The target was an OmpA-like domain-containing protein from Pseudomonadota, possibly a single domain of it: MIAVGHTDSVGSDAYNEKLSVKRSEAVKAYLADKGIDASKIYTEGKGEKQPVADNKSADGRAQNRRVEIEVVGTRAK

The starting binder was a 125-residue nanobody: QVQLQESGGGTVQPGGSLKLSCSAAPEIAQEALNMGWFRQAPGQEREFVAGILWIIGAPYYADSVKGRFTISRDNAMNAVYLQMNSVKAEDTAVYYCAAALNGIQARRPEDYDYWGQGTQVTVSS

Co-folded model of the target and the binder:
Amino acid sequence: MIAVGHTDSVGSDAYNEKLSVKRSEAVKAYLADKGIDASKIYTEGKGEKQPVADNKSADGRAQNRRVEIEVVGTRAK
Amino acid sequence: QVQLQESGGGTVQPGGSLKLSCSAAPEIAQEALNMGWFRQAPGQEREFVAGILWIIGAPYYADSVKGRFTISRDNAMNAVYLQMNSVKAEDTAVYYCAAALNGIQARRPEDYDYWGQGTQVTVSS
């Protein structure tokens, strides 16, 4: 699985790239604590570059501040 | 500027309930990896109560409050809450909201970078 971190548009690209990686790594550690094999969890940060909502509103920025989990080729029950 | 602001403290009877709120400034809500509640009774060190992995809202607790307290968040409102149920006399303390910019499931006071002013909770008959 891949934990992909994202930010809103506030701050520099470099700052947000680092923050997005930190977010994905925190989520990886949480999942490992829940029993998922850490060697199977990959992390990635996309900074502010992949918004899912409008950065002009507080609600939109809150939606952009996220970590997405990608479970490639797996259907789990 | 006020970065973290607690509210909801007061007096509650043993076995009762109380809900604390903490409002985070937008820059804190963006930067924080963990938000949490600590408490300090007179003559004691600050003690971890509950934390939340902010970005996904995943809670974690001190053993002394597990099953009785619930931490939650409102991501759009930049708020974190502590629902205190089945309170005991030993829950009497000043409760502090805190934010950690770094760390993973941070539980030590030194892991937290920003602190609120505190709100008093008194459990009294």
């Amino acid at each position: 699985m891949i934990a992909v971190g994202h930010t809103d548009s506030v701050g520099s690209d470099a700052y947000n790239e680092k923050l997005s990686v930190k977010r994905s790594e925190a989520v990886k550690a949480y999942l490992a604590d829940k029993g998922i094999d850490a060697s199977k969890i990959y992390t990635e940060g996309k900074g502010e570059k992949q918004p899912v909502a409008d950065n002009k509103s507080a609600d939109g920025r809150a939606q952009n501040r996220r970590v997405e989990i990608e479970v490639v080729g797996t259907r789990a029950k | 500027q006020v970065q973290l602001q607690e509210s909801g403290g007061g007096t509650v009877q043993p076995g009762g309930s109380l809900k604390l709120s903490c409002s985070a400034a937008p820059e804190i809500a963006q930067e924080a990896l963990n938000m949490g509640w600590f408490r300090q009774a007179p003559g004691q060190e600050r003690e971890f109560v509950a934390g939340i992995l902010w970005i996904i809202g995943a809670p974690y607790y001190a053993d002394s409050v597990k099953g009785r307290f619930t931490i939650s968040r409102d991501n759009a409102m930049n708020a974190v809450y502590l629902q205190m149920n089945s309170v005991k006399a030993e829950d009497t303390a000043v409760y502090y909201c805190a934010a950690a910019l770094n760390g993973i499931q941070a539980r030590r006071p030194e892991d937290y970078d920003y602190w609120g002013q505190g709100t008093q909770v008194t459990v009294s008959s």

The site centred on a helical face of the target running from Tyr15 to Asp33, with Val10 and the stretch from Ala62 to Val67 alongside. The nanobody's CDR1 loop lay against target Tyr15, Lys22 and Arg23, CDR2 reached Tyr30 and Arg65 to Val67, and CDR3 met Lys22 and Ala29. Numbering is sequential along each chain and follows no antibody scheme. All structures and binding changes came from a model's predictions, and none was measured. Each design was built on the reference, the best sequence so far, which was initially the starting nanobody. Swaps always name binder residues.

The first design was Glu31Leu + Ile55Ala + Gln105Arg. Glu31 had hydrogen-bonded to target Tyr15, Ile55 had rested against target Arg23, Arg65, Arg66 and Val67, and Gln105 had grazed target Tyr30 and Asp33. Computed binding went down sharply, and the binder could not be placed reliably. Losing both a hydrogen bond and most of a well-packed side chain may have been responsible.

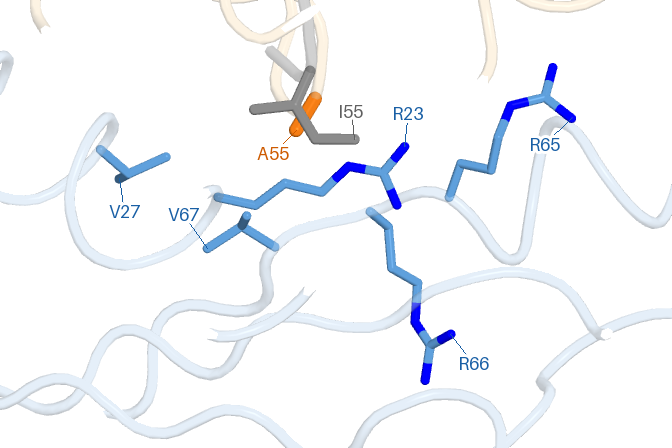
Ile55Ala is shown near target Arg23 and Arg65 to Val67, with the old side chain gray, the new one orange and target residues blue. Each close-up shows one of several predicted models, with close polar atoms joined by dashes; a bond that most other predictions lack is treated as absent in the text.

Gln30Ile + Ile56Phe changed a glutamine that touched target Leu19 and hydrogen-bonded to the Val10 backbone and, through its own backbone, to Arg23. Ile56 had leaned on target Tyr30. The predicted loss was large, with no dependable pose. Isoleucine cannot make a side-chain hydrogen bond, and phenylalanine may have crowded CDR2.

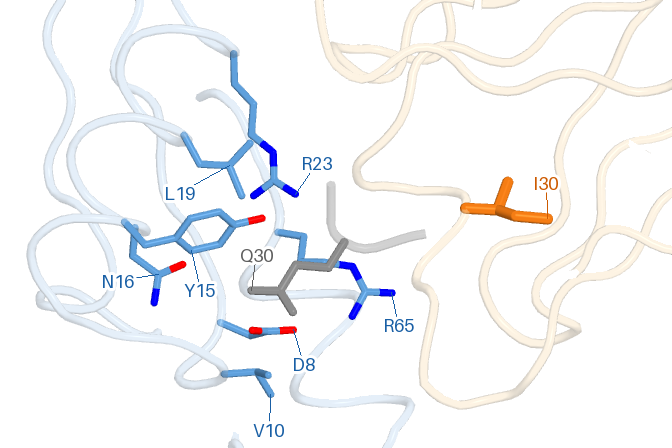
Gln30Ile is overlaid on the reference pose near target Val10, Leu19 and Arg23.

In Glu31Asn + Leu53Phe + Ile104Leu, the old residues had contacted target Tyr15, Tyr30 and Ala29, respectively. The design was predicted to be neutral and was not kept. Asn31 held the Tyr15 bond and added a backbone bond to target Lys22. Phe53 covered target Ala26, Val27 and Tyr30, while Leu104 reached target Ala29, Tyr30 and Asp33. Binder Ile55 lost target Arg65 and Val67, perhaps cancelling those additions.

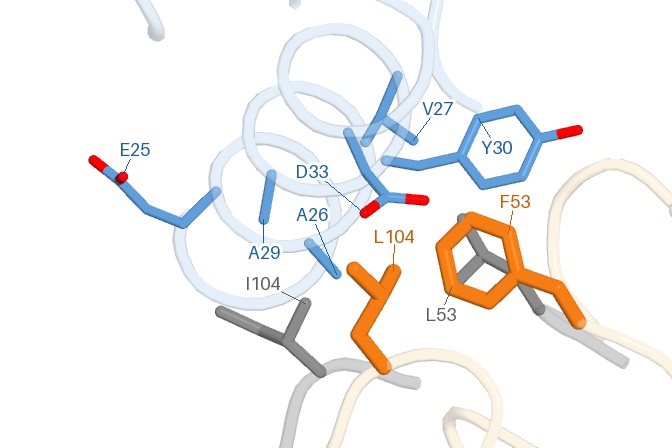
Ile104Leu and Leu53Phe appear beside target Ala26, Val27, Ala29 and Tyr30.

Gln30Glu + Leu53Ile + Ile56Glu altered the glutamine bonded to target Val10 and two residues lying against target Tyr30. It was expected to hurt badly, and no reliable complex emerged. A charge at position 56 may have suited the aromatic surface poorly, and glutamate at 30 lacks glutamine's side-chain hydrogen-bond donor.

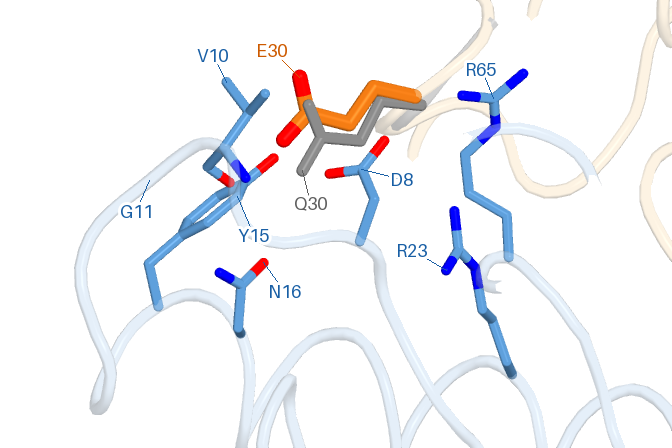
Gln30Glu is overlaid on the reference pose near target Asp8, Val10 and Arg23.

Next came Glu31Asn + Leu101Arg + Ile104Leu. Glu31 had bonded to target Tyr15, the Leu101 backbone had bonded to target Lys22, and Ile104 had touched target Ala29. Computed binding was essentially unchanged, so the reference stayed. Asn31 kept its bond, Arg101 found no stable partner, and Leu104 met target Ala26 and Ala29. The contact at 101 therefore seemed dispensable in this setting.

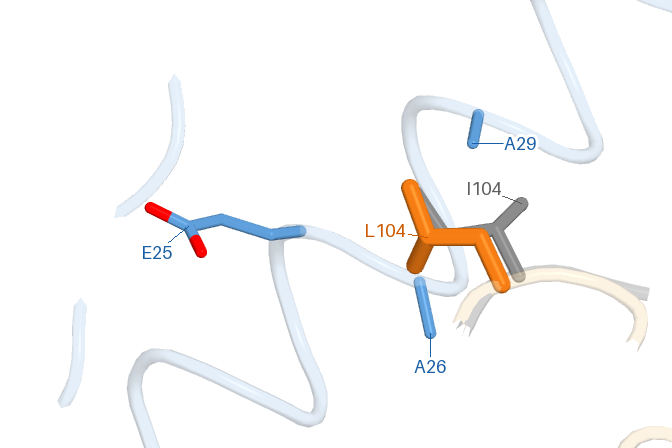
Ile104Leu is drawn with target Glu25, Ala26 and Ala29.

Ala29Tyr + Gln30Ile + Ile56Ser replaced a binder alanine with no lasting contact, the glutamine at target Val10, Leu19 and Arg23, and the isoleucine on target Tyr30. A large predicted loss followed, leaving the pose uncertain. Gln30 was a plausible cause, although each design that had changed it had also changed Ile56.

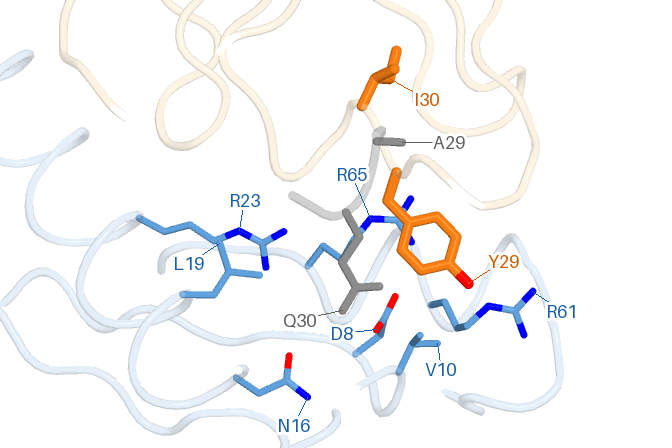
Gln30Ile and Ala29Tyr are overlaid on the reference pose near target Val10, Arg23 and Arg65.

With Leu33Pro + Leu53Phe + Ile55Ser, the contacts at stake were Leu33 on target Lys22 and Ala26, Leu53 on target Tyr30, and Ile55 on target Arg23 and Arg65 to Val67. Computed binding fell steeply, without a trustworthy placement. Phe53 had been tolerated earlier, which pointed toward proline distorting CDR1 or serine supplying too little nonpolar surface.

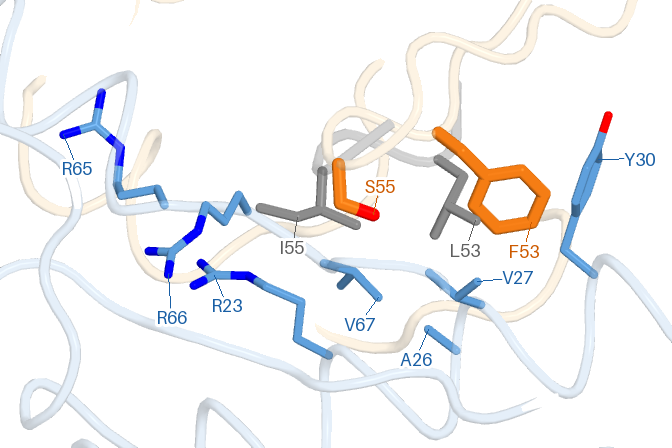
Ile55Ser and Leu53Phe are shown with target Arg23, Tyr30 and Arg65 to Val67.

Glu31Asn + Gln105Asn shortened the side chain bonded to target Tyr15 and the one skimming target Tyr30 and Asp33. The pair was predicted to be neutral and was set aside. Asn31 both bonded to and rested on Tyr15, Asn105 only brushed Asp33, and binder Leu101 lost its backbone bond to target Lys22. These small changes may have balanced out.

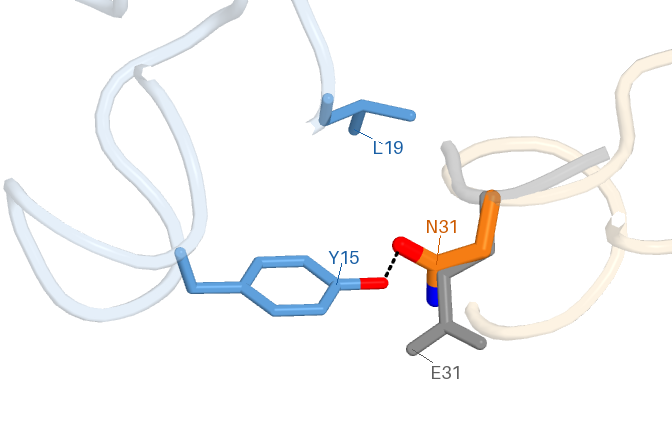
Glu31Asn appears beside target Tyr15 and Leu19.

Ala29Tyr + Leu33Asn + Leu53Pro changed the binder's uninvolved alanine, its leucine on target Lys22 and Ala26, and its leucine on target Tyr30. The combination was predicted to be strongly deleterious and gave no settled pose. Removing both leucines probably stripped nonpolar cover from the helix.

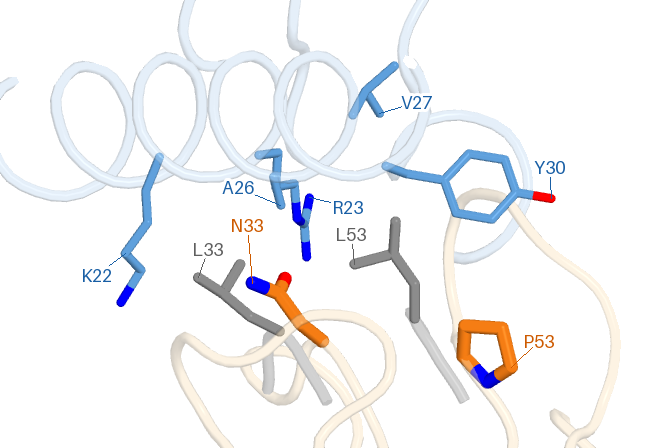
Leu33Asn and Leu53Pro are drawn with target Lys22, Ala26 and Tyr30.

Leu33Gly + Leu53Ser changed only those two leucines, which together spanned target Lys22, Ala26 and Tyr30. The predicted loss was again large, and the docking was unreliable. At least one of these positions seemed to need a substantial hydrophobic side chain.

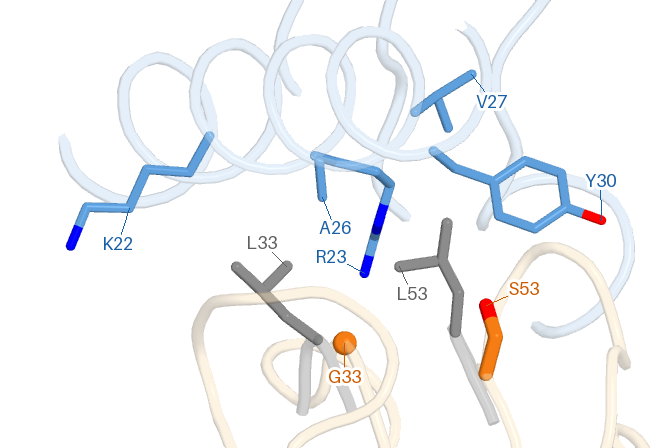
Leu33Gly and Leu53Ser are shown against target Lys22, Ala26 and Tyr30.

Glu31Asn + Leu33Ile + Leu53Val changed the same leucines along with the partner of target Tyr15. Computed binding went up sharply, and this design became the reference. Asn31 bonded to and lay against Tyr15, Ile33 met target Lys22 and Arg23, and Val53 sat on target Ala26. Binder Ile56 gained target Val27 and binder Gln105 bonded to target Asp33, while framework Asn75 lost its bond to target Ala62. Asn31 had previously appeared in neutral designs, so the beta-branched residues were the likelier source, perhaps fitting the helix better while staying hydrophobic. Neither was tested alone.

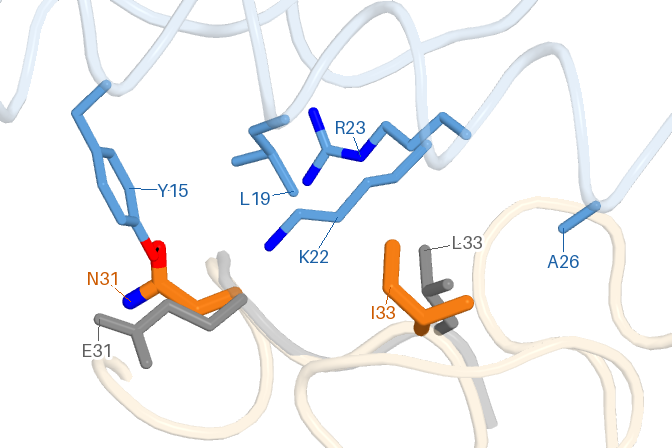
Leu33Ile and Glu31Asn appear with target Tyr15, Lys22 and Arg23.

Asn34Asp + Gln105Tyr replaced an asparagine without a persistent contact and the glutamine now bonded to target Asp33. It brought a predicted gain, and both swaps were carried forward. Tyr105 kept the hydrogen bond while lying across target Ala29, Tyr30 and Asp33, whereas Asp34 only grazed target Ala26. Binder Ile104 gained target Lys22, and binder Ile56 left target Tyr30. Tyrosine's combination of ring and hydroxyl offered a plausible explanation, though Asp34 may have contributed.

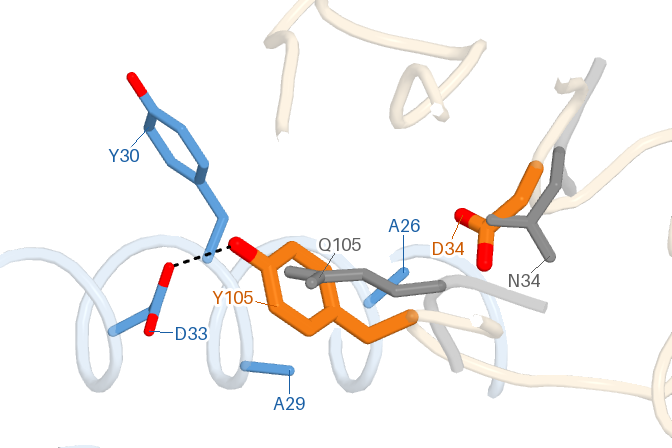
Gln105Tyr and Asn34Asp are shown with target Ala26, Ala29, Tyr30 and Asp33.

In Pro59Val + Leu101Arg + Ile104Leu, Pro59 and Leu101 had lightly touched target Tyr30 and Lys22, respectively, and Ile104 had covered target Lys22, Glu25 and Ala26. The design was expected to hurt severely, and its pose was unresolved. Arg101 and Leu104 had been tolerated together before, so either the proline mattered or the altered interface was less forgiving.

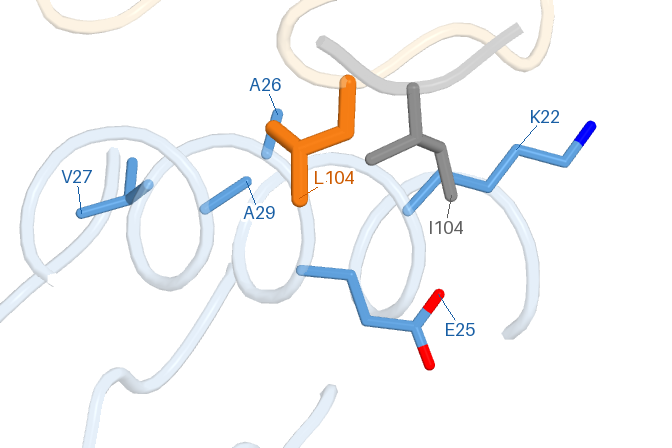
Ile104Leu is overlaid on the reference pose near target Lys22, Glu25 and Ala26.

Ile55Val + Ile56Pro + Ala58Trp reworked CDR2, where Ile55 had touched target Arg23 and Arg65 to Val67, Ile56 target Val27, and Ala58 target Tyr30. It was predicted to be beneficial and became the reference. Trp58 spread over target Val27, Tyr30 and Leu31, Val55 retained all but Val67, and Pro56 scarcely reached Val27. Binder Val53 gained target Tyr30, and binder Arg107 formed a salt bridge with target Asp33. The broad indole ring may have covered this hydrophobic patch well enough to outweigh the trimming nearby, but its effect was not isolated.

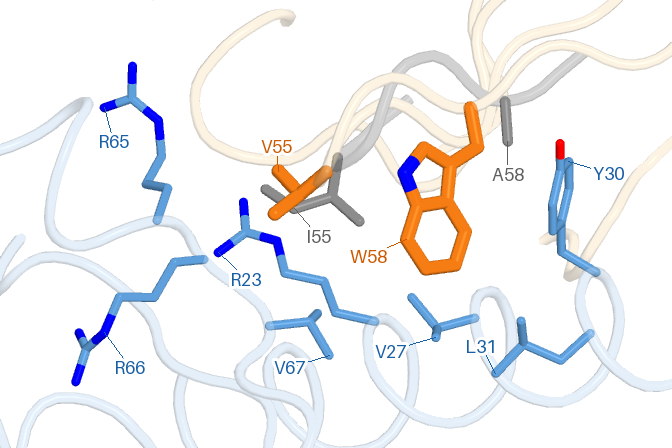
Ile55Val and Ala58Trp are drawn with target Arg23, Val27, Tyr30, Leu31 and Arg65.

Gln30Asp + Ile33Trp changed the residue whose backbone bonded to target Arg23 and the one resting on target Lys22. Computed binding dropped heavily, with no credible pose. Tryptophan may have been too bulky against the helix, or aspartate may have unsettled CDR1.

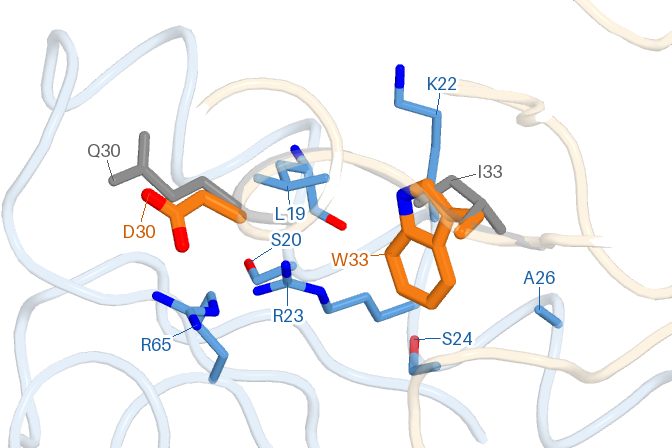
Ile33Trp and Gln30Asp are overlaid on the reference pose near target Leu19, Lys22 and Arg23.

For Asn31Gly + Pro59Arg + Tyr105Arg, Asn31 had held target Tyr15, Pro59 had skimmed target Tyr30, and Tyr105 had engaged target Ala29, Tyr30 and Asp33. The result was a large predicted loss. Gly31 gave up the Tyr15 bond, although the Arg59 backbone bonded to Tyr30, Arg105 formed a salt bridge with Asp33, and binder Gln30 gained bonds to target Asp8 and Val10. Binder Val53, Ile104 and Arg107 lost target Ala26, Lys22 and Asp33, respectively. The new salt bridge may merely have displaced the existing one.

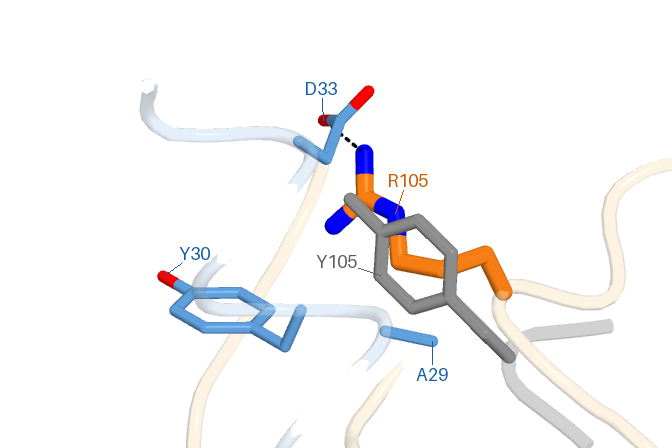
Tyr105Arg appears beside target Ala29, Tyr30 and Asp33.

Ala29Ile + Asp34Glu + Tyr105Arg changed two residues in faint contact with target Arg65 and Ala26, respectively, plus the tyrosine on target Ala29, Tyr30 and Asp33. Computed binding went down. Ile29 and Glu34 remained marginal, and Arg105 paired with Asp33 but no longer covered target Ala29. Binder Ile104 again lost target Lys22 and binder Arg107 its salt bridge, suggesting that the two arginines competed for one carboxylate.

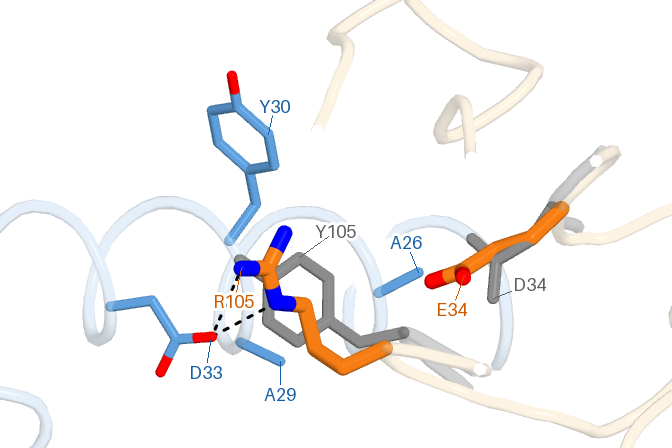
Tyr105Arg and Asp34Glu are shown with target Ala26, Ala29, Tyr30 and Asp33.

Ala32Gly + Pro59Ala + Asn102Tyr replaced residues that brushed target Arg23 and Tyr30, respectively, and an asparagine hydrogen-bonded to target Lys22. It was predicted to be highly deleterious. Gly32 had no stable contact, Tyr102 lost the hydrogen bond, and binder Ile104 and Arg107 lost target Lys22 and Asp33. New contacts, including those from the Ala59 backbone and binder Tyr60 to target Tyr30, did not compensate. Looser loops and a poorer hold on Lys22 were possible causes.

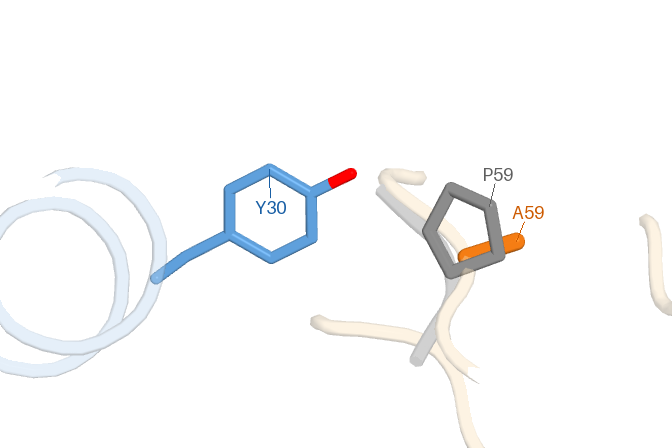
Pro59Ala is drawn beside target Tyr30.

The best design overall carried Glu31Asn + Leu33Ile + Asn34Asp + Leu53Val + Ile55Val + Ile56Pro + Ala58Trp + Gln105Tyr. It showed a large predicted gain over the start and a confidently modelled interface.

Its sequence was: QVQLQESGGGTVQPGGSLKLSCSAAPEIAQNAIDMGWFRQAPGQEREFVAGIVWVPGWPYYADSVKGRFTISRDNAMNAVYLQMNSVKAEDTAVYYCAAALNGIYARRPEDYDYWGQGTQVTVSS

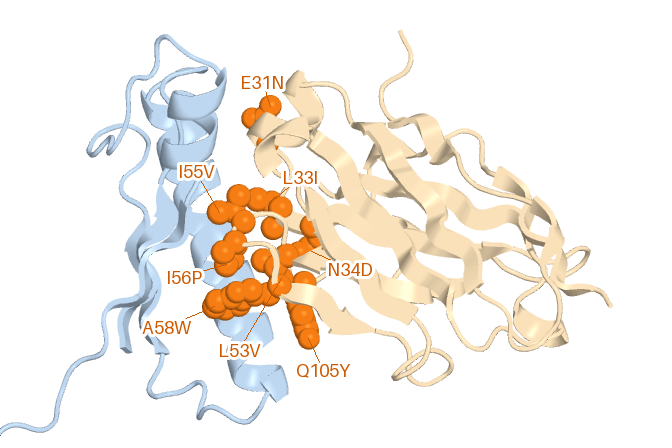
The whole final complex shows the target in pale blue and the binder in pale orange, with side chains that differ from the start as orange spheres.

The predictions favored a binder that covered the target helix with well-fitted hydrophobic side chains and made polar contacts around them. That meant compact, beta-branched residues at binder positions 33, 53 and 55: isoleucine on target Lys22, valine on target Ala26 and Tyr30, and valine or isoleucine against target Arg23, Arg65 and Arg66. Aromatics suited the region around target Tyr30, where binder Trp58 also reached target Val27 and Leu31, and binder Tyr105 reached target Ala29 and Asp33. Binder Ile104 covered target Lys22, Glu25 and Ala26. The favored polar links, binder residue first, were the Gln30 backbone to Arg23, Asn31 to Tyr15, Asn102 and the Leu101 backbone to Lys22, and Arg107 to Asp33.

The predictions disfavored designs with tiny or polar residues at binder positions 33, 53 or 55, proline at 33 or 53, tryptophan at 33, or arginine at 105. They also disfavored every design that replaced binder Gln30 or Pro59, or removed the hydrogen-bonding amide or acid at 31 or 102. Because swaps always came in groups, these preferences were better supported for the combinations than for any single residue.